Biochemist: The target is sporulation protein YabP from Eubacteriales, possibly just one domain of it: MDDIKAAKTKPHSINLEGREKLYITGITDVDSFNDTTVIVGTQMGELVIKGEELSISNLDVENGDVMIKGLIHSMVYESKAVNKSEKGFFKSLFK

The starting binder is a nanobody: QVQLVESGGGLVQAGGSLRLSCAASGSTSSIKLMGWYRQAPGKQRDFLAVILGNSQTNYADSVKGRFTISRDNAKNTAYLQMNSLKVEDTAVYYCAALKRGELRSSYWGQGTQVTVSS

Backbone model:
């Protein structure tokens, strides 16, 4: 299918169904996972997912897709994804 | 830069066990995760299990309790212990690895056939 071939260039997106099924595209890395926390790298930055009984039900590292099941509590992007000026700002606060 | 070679497939009777191995070679120092997948004829590739370098693991529901993923970081090898095999487990089994980099760096083996007979 043509849509499958185009998915390799697809931007980052999130689709959450019923707070129990989470589809993510545009991942670039999988940093950590357990039953309460999943951390993935995305084109738009590191994404931290918190919840209960979390599991990865599908991981397509070639196309950059992941499906997570479990009760989703939060999804938070970390600041390192946006640009270097934000990282420099935080460093300057600690000098 | 990374090559993956699966081994340990073959013919086994239902109820039996097999252990698959996936040896990684080449530029292996930045491999972050290794995983197992399978594809039966006419079906989509199924995710089975994944393991990180820190030994965190995750399993698809269809194999939880029957399959165990492990890895030997010194040998850059992942294993899939498959117990209580069923005819439905018949498939080509693939190993995959994800390597950190500026671009997505994923690698796949050629696959090993597992056939479960009744």
């Amino acid at each position: 299918m043509d849509d499958i071939k185009a998915a390799k260039t697809k931007p980052h997106s999130i689709n959450l169904e019923g707070r129990e099924k989470l589809y993510i595209t545009g991942i670039t890395d999988v940093d950590s996972f357990n039953d309460t926390t999943v951390i993935v790298g995305t084109q738009m930055g590191e994404l931290v997912i918190k919840g209960e009984e979390l599991s990865i039900s599908n991981l397509d590292v070639e196309n950059g897709d992941v499906m997570i099941k479990g009760l989703i509590h939060s999804m938070v992007y970390e600041s390192k994804a946006v640009n270097k000026s934000e990282k420099g700002f935080f460093k300057s606060l600690f000098k | 830069q990374v090559q993956l070679v699966e081994s340990g497939g073959g013919l086994v009777q239902a109820g039996g066990s097999l252990r698959l191995s996936c040896a990684a070679s080449g530029s292996t120092s930045s491999i972050k995760l290794m995983g197992w997948y399978r594809q039966a004829p006419g079906k989509q590739r199924d995710f089975l299990a994944v393991i990180l370098g820190n030994s965190q693991t995750n399993y698809a529901d269809s194999v939880k309790g029957r399959f165990t993923i492990s890895r030997d970081n010194a040998k850059n090898t992942a294993y899939l212990q498959m117990n209580s095999l069923k005819v439905e487990d018949t498939a080509v089994y693939y190993c995959a690895a994800l390597k950190r980099g500026e671009l997505r760096s994923s690698y796949w083996g050629q696959g090993t056939q597992v056939t479960v007979s009744s």

Where is the site?

Structural biologist: It lies mainly on two stretches of target strand, Thr28 to Asn34 and Ser55 to Leu59, and the neighboring loops. Numbering runs sequentially along each chain, without an antibody scheme. Every structure and effect here is predicted, and none rests on a binding measurement. Each design is compared with the best so far, the reference.

Biochemist: What does K32H do in CDR1?

Structural biologist: Lys32 has no assignable contacts, because the starting nanobody cannot be placed reliably. The mutation is expected to help, and this design becomes the reference. His32 hydrogen-bonds to the backbone of target Val30 and Asp31. Its compact ring may suit that backbone better than a long, flexible lysine.

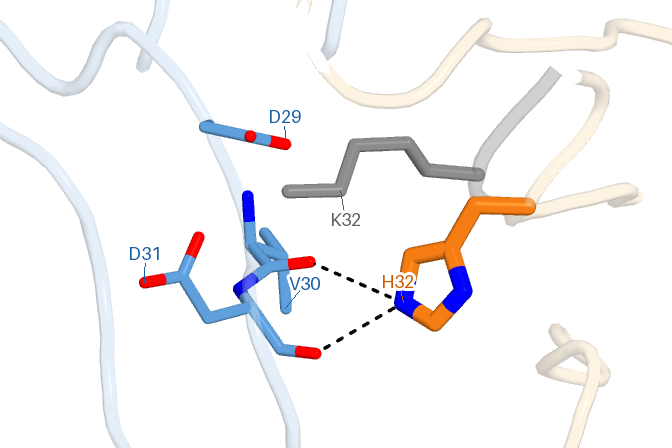
K32H beside target Asp29, Val30 and Asp31, with the old side chain gray, the new one orange and target residues blue. Here and below, any dashes link polar atoms that lie close in one sampled model; the text follows the consensus of the predictions, so the two can differ.

Biochemist: And R100K, in CDR3?

Structural biologist: Arg100 hydrogen-bonds to the backbone of target Asp31. The swap is computed to be strongly unfavorable, leaving no dependable pose. Lysine keeps the charge, so arginine's reach or its broader hydrogen-bonding group probably matters.

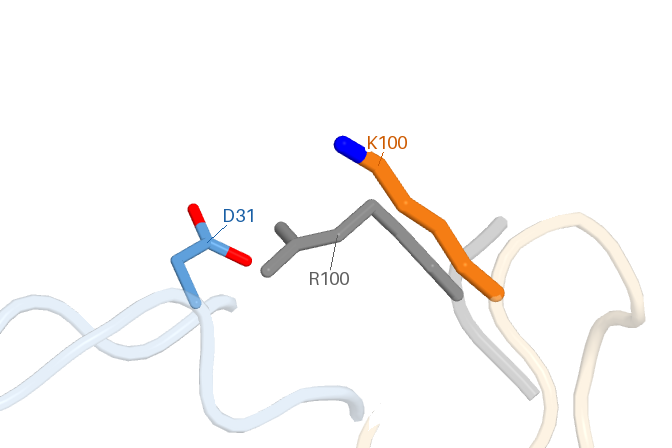
R100K overlaid on the reference pose, near target Asp31.

Biochemist: What about L52Y with N58F, both in CDR2?

Structural biologist: Leu52 rests against target Ser32 and Phe33. Asn58 contacts target Phe33, Ser55 and Ile56, hydrogen-bonding to the Ile56 backbone. The pair is expected to hurt badly, and no convincing complex emerges. Two rings may crowd the site, and phenylalanine's side chain cannot make that bond, but their effects are inseparable here.

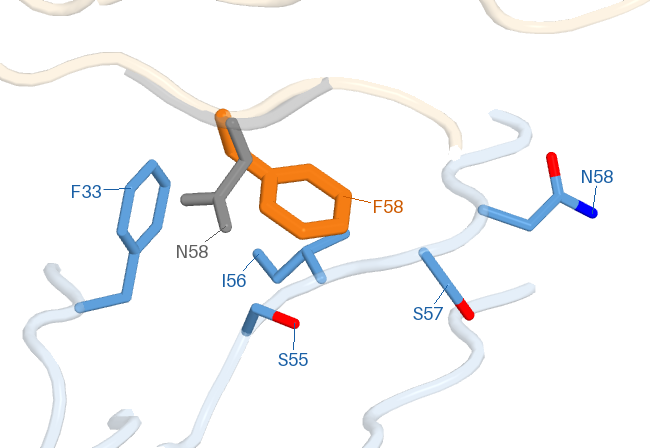
N58F overlaid on the reference pose, near target Phe33, Ser55 and Ile56.

Biochemist: Suppose L52Y comes with L98H in CDR3?

Structural biologist: Leu52 lies on target Ser32 and Phe33, while Leu98 only grazes target Asp29. This design is computed to be unfavorable. Tyr52 spans target Val30 to Phe33, bonding to the Val30 and Ser32 backbone, and His98 meets target Val61. However, binder His32 and Tyr37 lose bonds to the backbone of target Asp31 and Leu59, respectively, which may outweigh the gains.

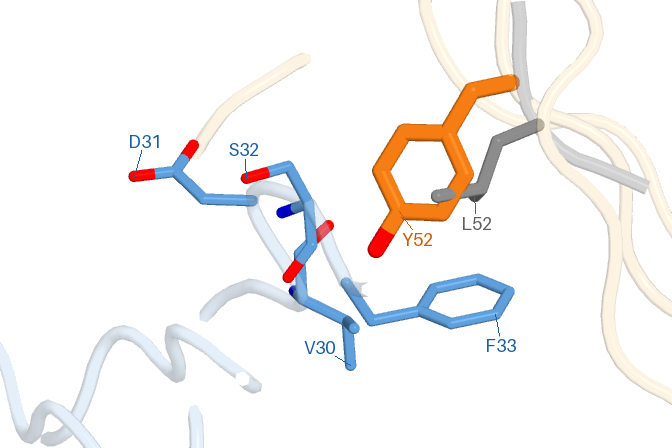
L52Y beside target Val30, Asp31, Ser32 and Phe33.

Biochemist: How does Q56E in CDR2 fare?

Structural biologist: Gln56 touches target Phe33 and Asn34 and hydrogen-bonds to the Phe33 backbone. The mutation is expected to hurt, and the pose becomes uncertain. Glutamate lacks glutamine's hydrogen-bond donor, which may matter while the interface uses that bond.

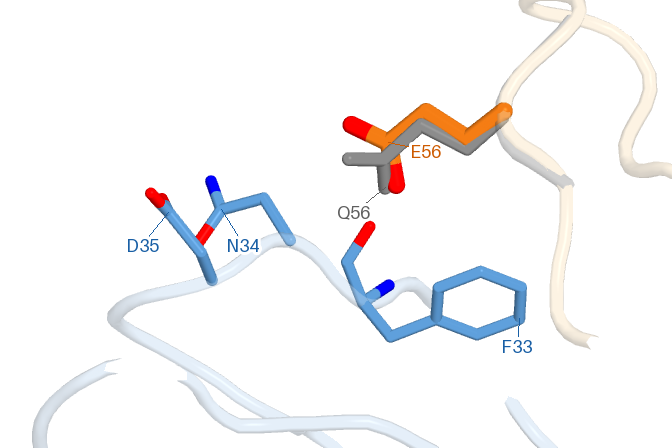
Q56E overlaid on the reference pose, near target Phe33, Asn34 and Asp35.

Biochemist: And L33R in CDR1, together with L52Y?

Structural biologist: Binder Leu33 sits against target Val30, and Leu52 against target Ser32 and Phe33. The combination is computed to be highly unfavorable, with no trustworthy placement. A charge facing valine could be costly, though the tyrosine may contribute too.

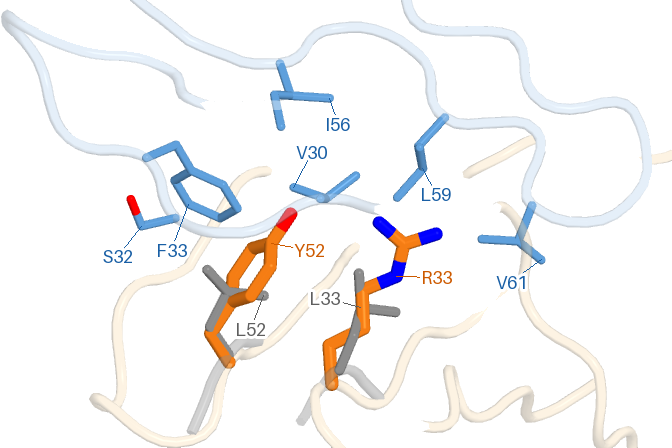
L33R and L52Y overlaid on the reference pose, near target Val30, Ser32, Phe33 and Leu59.

Biochemist: What happens with N58S?

Structural biologist: Asn58 touches target Phe33, Ser55 and Ile56 and bonds to the Ile56 backbone. Serine is expected to help greatly, giving a new reference. It keeps that bond and the Phe33 and Ile56 contacts. In CDR3, Leu98 now reaches target Val61, Leu103 meets target Ile27, and the Gly101 backbone bonds to target Asp29. The smaller side chain plausibly lets the whole nanobody settle more snugly.

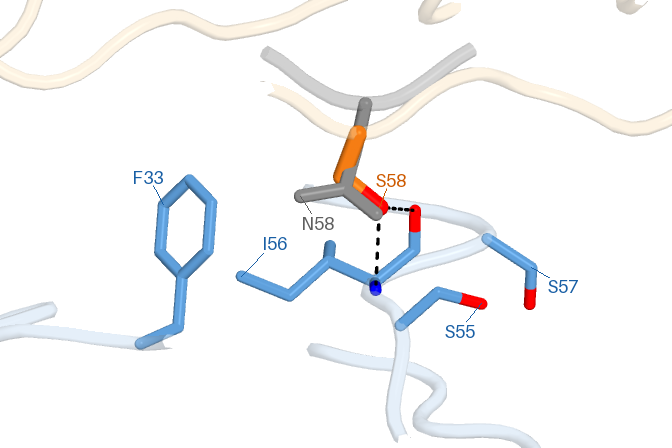
N58S beside target Phe33, Ser55, Ile56 and Ser57.

Biochemist: What about L103G in CDR3?

Structural biologist: Leu103 nestles against target Ile27, Thr28 and Val61, pairing backbone to backbone with Thr28. Glycine is computed to be unfavorable. It merely brushes Thr28, and binder Gly101 loses its bond to target Asp29. Removing the side chain probably costs hydrophobic contact and loosens the loop.

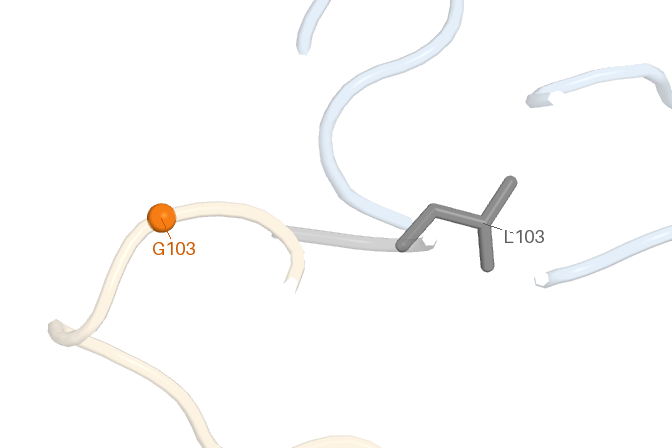
L103G, with the earlier binder overlaid on the new pose.

Biochemist: And R100N?

Structural biologist: In this reference, Arg100 forms a salt bridge with target Asp31. Asparagine is expected to hurt severely. The pose shifts, with Asn100 touching target Phe33 and Asn34 and bonding to the Asp35 backbone, while binder Leu33 leaves target Val30. Taken with the lysine result, this suggests that arginine's shape helps position the nanobody.

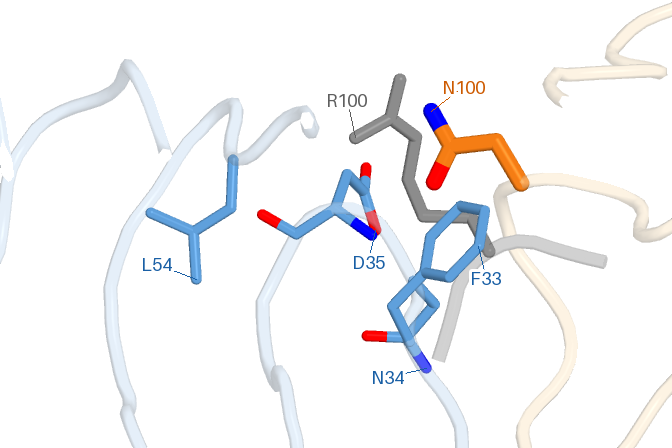
R100N near target Phe33, Asn34 and Asp35, with the earlier binder overlaid on the new pose.

Biochemist: How about T57S in CDR2 with L98S?

Structural biologist: Thr57 skims target Phe33, and Leu98 leans on target Val61. The pair is computed to be favorable, and both mutations join the reference. Ser57 remains marginal, and Ser98 has no lasting target contact. Elsewhere, binder Val50 gains contact with target Leu59 and binder Arg104 with target Asn63, although some other contacts go. Smaller side chains may let their neighbors fit better, but neither mutation can take the credit alone.

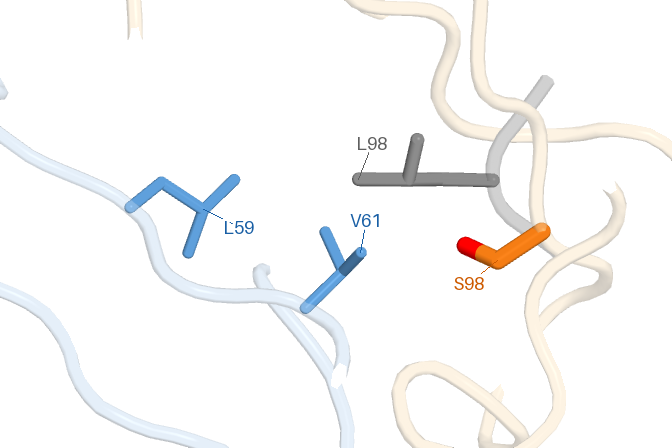
L98S near target Leu59 and Val61.

Biochemist: What does V50L do in CDR2?

Structural biologist: Val50 contacts target Phe33 and Leu59. The change is computed to be about neutral, so the reference stands. Leucine keeps both contacts and adds target Ile56. This hydrophobic patch seems to have room for a little more bulk without needing it.

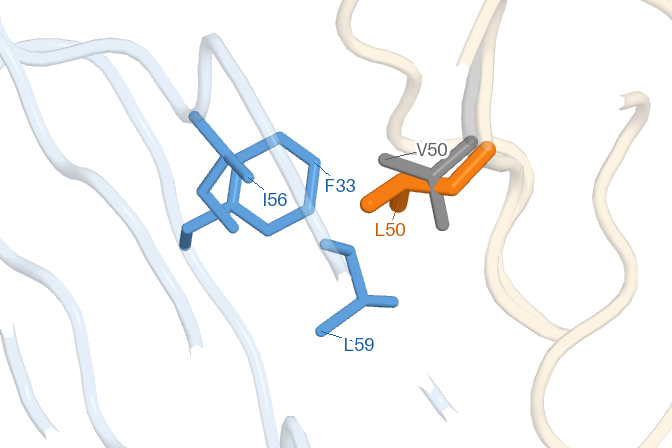
V50L beside target Phe33, Ile56 and Leu59.

Biochemist: And S58R with L103F?

Structural biologist: Ser58 touches target Phe33 and Ile56, and Leu103 touches target Ile27, Thr28 and Val61, each also bonding to target backbone. This design is expected to hurt a great deal. Arg58 forms a salt bridge with target Asp35 and trades the Ile56 backbone bond for bonds to target Asn34 and Leu54. Phe103 covers more surface, but binder Leu33 loses target Leu59, and binder Arg104 loses packing against target Asn63 and Gly64. The added bulk may disturb the surrounding fit.

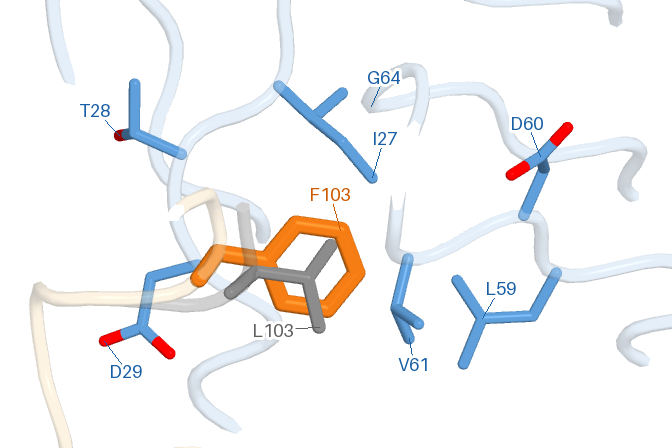
L103F beside target Ile27, Thr28, Asp29, Leu59 and Val61.

Biochemist: What about S106A in CDR3?

Structural biologist: Ser106 lies against target Val61. Alanine is expected to make little difference and is not kept. It makes the same contact, so the hydroxyl appears dispensable.

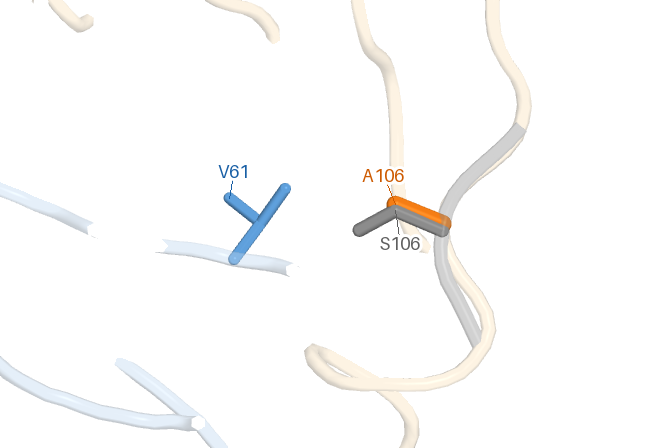
S106A beside target Val61.

Biochemist: How does S29F in CDR1 fare with L103I?

Structural biologist: Binder Ser29 has no persistent target contact, while Leu103 sits on target Ile27, Thr28 and Val61. The pair is computed to be roughly neutral, leaving the reference unchanged. Phe29 stays off the interface. Ile103 retains leucine's contacts and backbone pairing and adds target Asp29 and Leu59, suggesting that a similarly sized aliphatic residue serves as well.

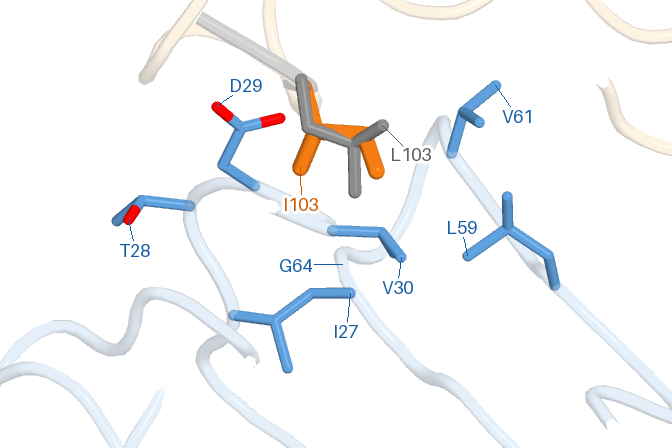
L103I beside target Ile27, Thr28, Asp29, Leu59 and Val61.

Biochemist: And L52F with L103W?

Structural biologist: Leu52 contacts target Ser32 and Phe33, and Leu103 contacts target Ile27, Thr28 and Val61. Together the mutations are computed to be strongly unfavorable. Phe52 meets target Val30, Phe33 and Ile56. Trp103 spreads further but loses the backbone bond with target Thr28, and binder Leu33 comes away from target Val30 and Leu59. One or both rings probably displace their neighbors.

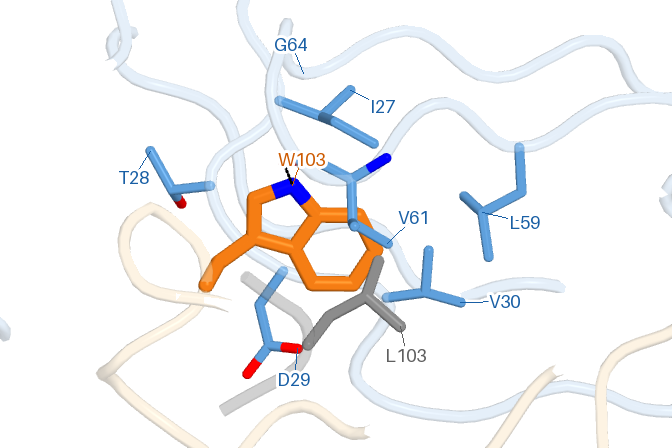
L103W beside target Ile27, Thr28, Val30, Leu59 and Val61.

Biochemist: What happens with Y59F in CDR2?

Structural biologist: Binder Tyr59 only brushes target Ile56 and Ser57. The mutation is expected neither to help nor to hurt, and is not carried forward. Phenylalanine is just as peripheral, so the hydroxyl likely contributes little.

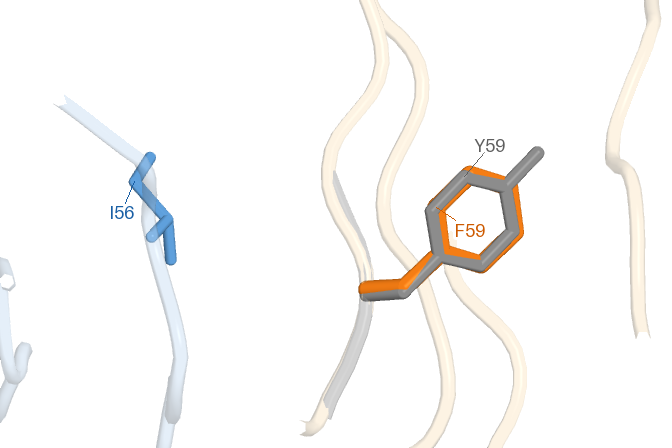
Y59F near target Ile56.

Biochemist: What about Q56E with G101R in CDR3?

Structural biologist: Gln56 now simply rests on target Phe33, and the Gly101 backbone bonds to target Asp29. This design is computed to be about neutral, and the reference stays. Glu56 touches target Phe33 and Asn34, while Arg101 preserves the backbone bond. Glutamate may be tolerated because Gln56 no longer has a hydrogen bond to lose, although compensation by the arginine is also possible.

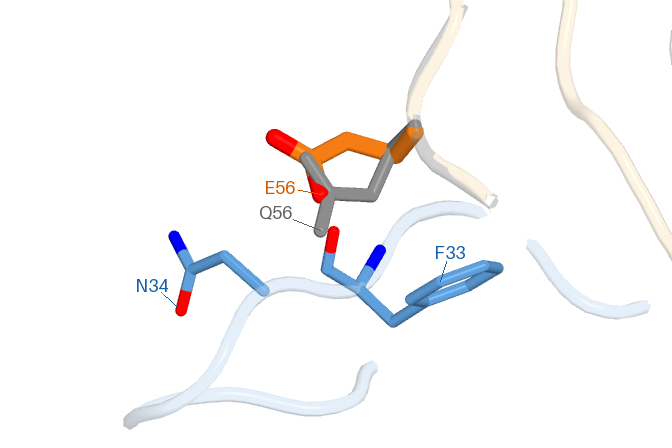
Q56E beside target Phe33 and Asn34.

Biochemist: And L103W with its neighbor R104N?

Structural biologist: Leu103 lies on target Ile27, Thr28 and Val61. Arg104 hydrogen-bonds to target Gln43 and the backbone of Lys8 and Asn63, and rests against Asn63 and Gly64. The pair is expected to hurt. Trp103 touches more residues, but both it and binder Glu102 lose their backbone pairing with target Thr28. Asn104 only grazes target Glu62. Either the broken pairing or the missing arginine contacts could be responsible.

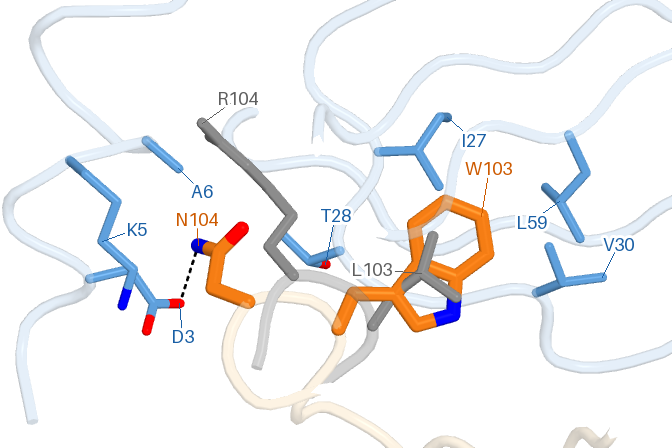
L103W and R104N near target Lys5, Ile27, Thr28, Val30 and Leu59.

Biochemist: Which design is best overall?

Structural biologist: The one carrying K32H, T57S, N58S and L98S: QVQLVESGGGLVQAGGSLRLSCAASGSTSSIHLMGWYRQAPGKQRDFLAVILGNSQSSYADSVKGRFTISRDNAKNTAYLQMNSLKVEDTAVYYCAASKRGELRSSYWGQGTQVTVSS

It is computed to be far more favorable than the start, with a confidently predicted interface.

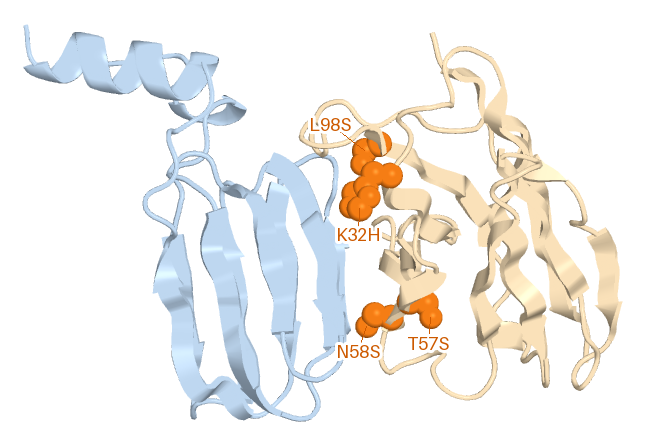
The whole final complex, with the target pale blue, the binder pale orange and the side chains that differ from the start as orange spheres.

Biochemist: So what does this target want from a binder?

Structural biologist: The predictions favor hydrogen bonds to its backbone, surrounded by hydrophobic side chains of moderate size. Compact polar residues suit binder positions 32 and 58, with histidine bonding to target Val30 and Asp31, and serine to target Ile56. Framework Tyr37 bonds to the backbone of target Leu59, and the CDR3 backbone at 101 to 103 engages target Thr28 and Asp29.

Aliphatic residues are favored at binder positions 33, 50, 52 and 103, covering target Ile27, Val30, Phe33, Leu59 and Val61. Framework Phe47 and Trp108 extend the packing, and binder Asp61 forms a salt bridge with target Lys69. Arginine is preferred at 100, though the final contacts do not explain why, and probably at 104. Small residues at 57 and 98 are favored as a pair, while binder positions 50, 59 and 106 tolerate conservative swaps.

The predictions argue against glycine at 103 and against lysine or asparagine at 100. They also disfavor designs with aromatics at binder positions 52 or 103, bulky residues at 58 or arginine at 33, although that evidence comes from paired mutations. A larger side chain often touches more of this target, but the predictions favor preserving the backbone bonds and the packing around them.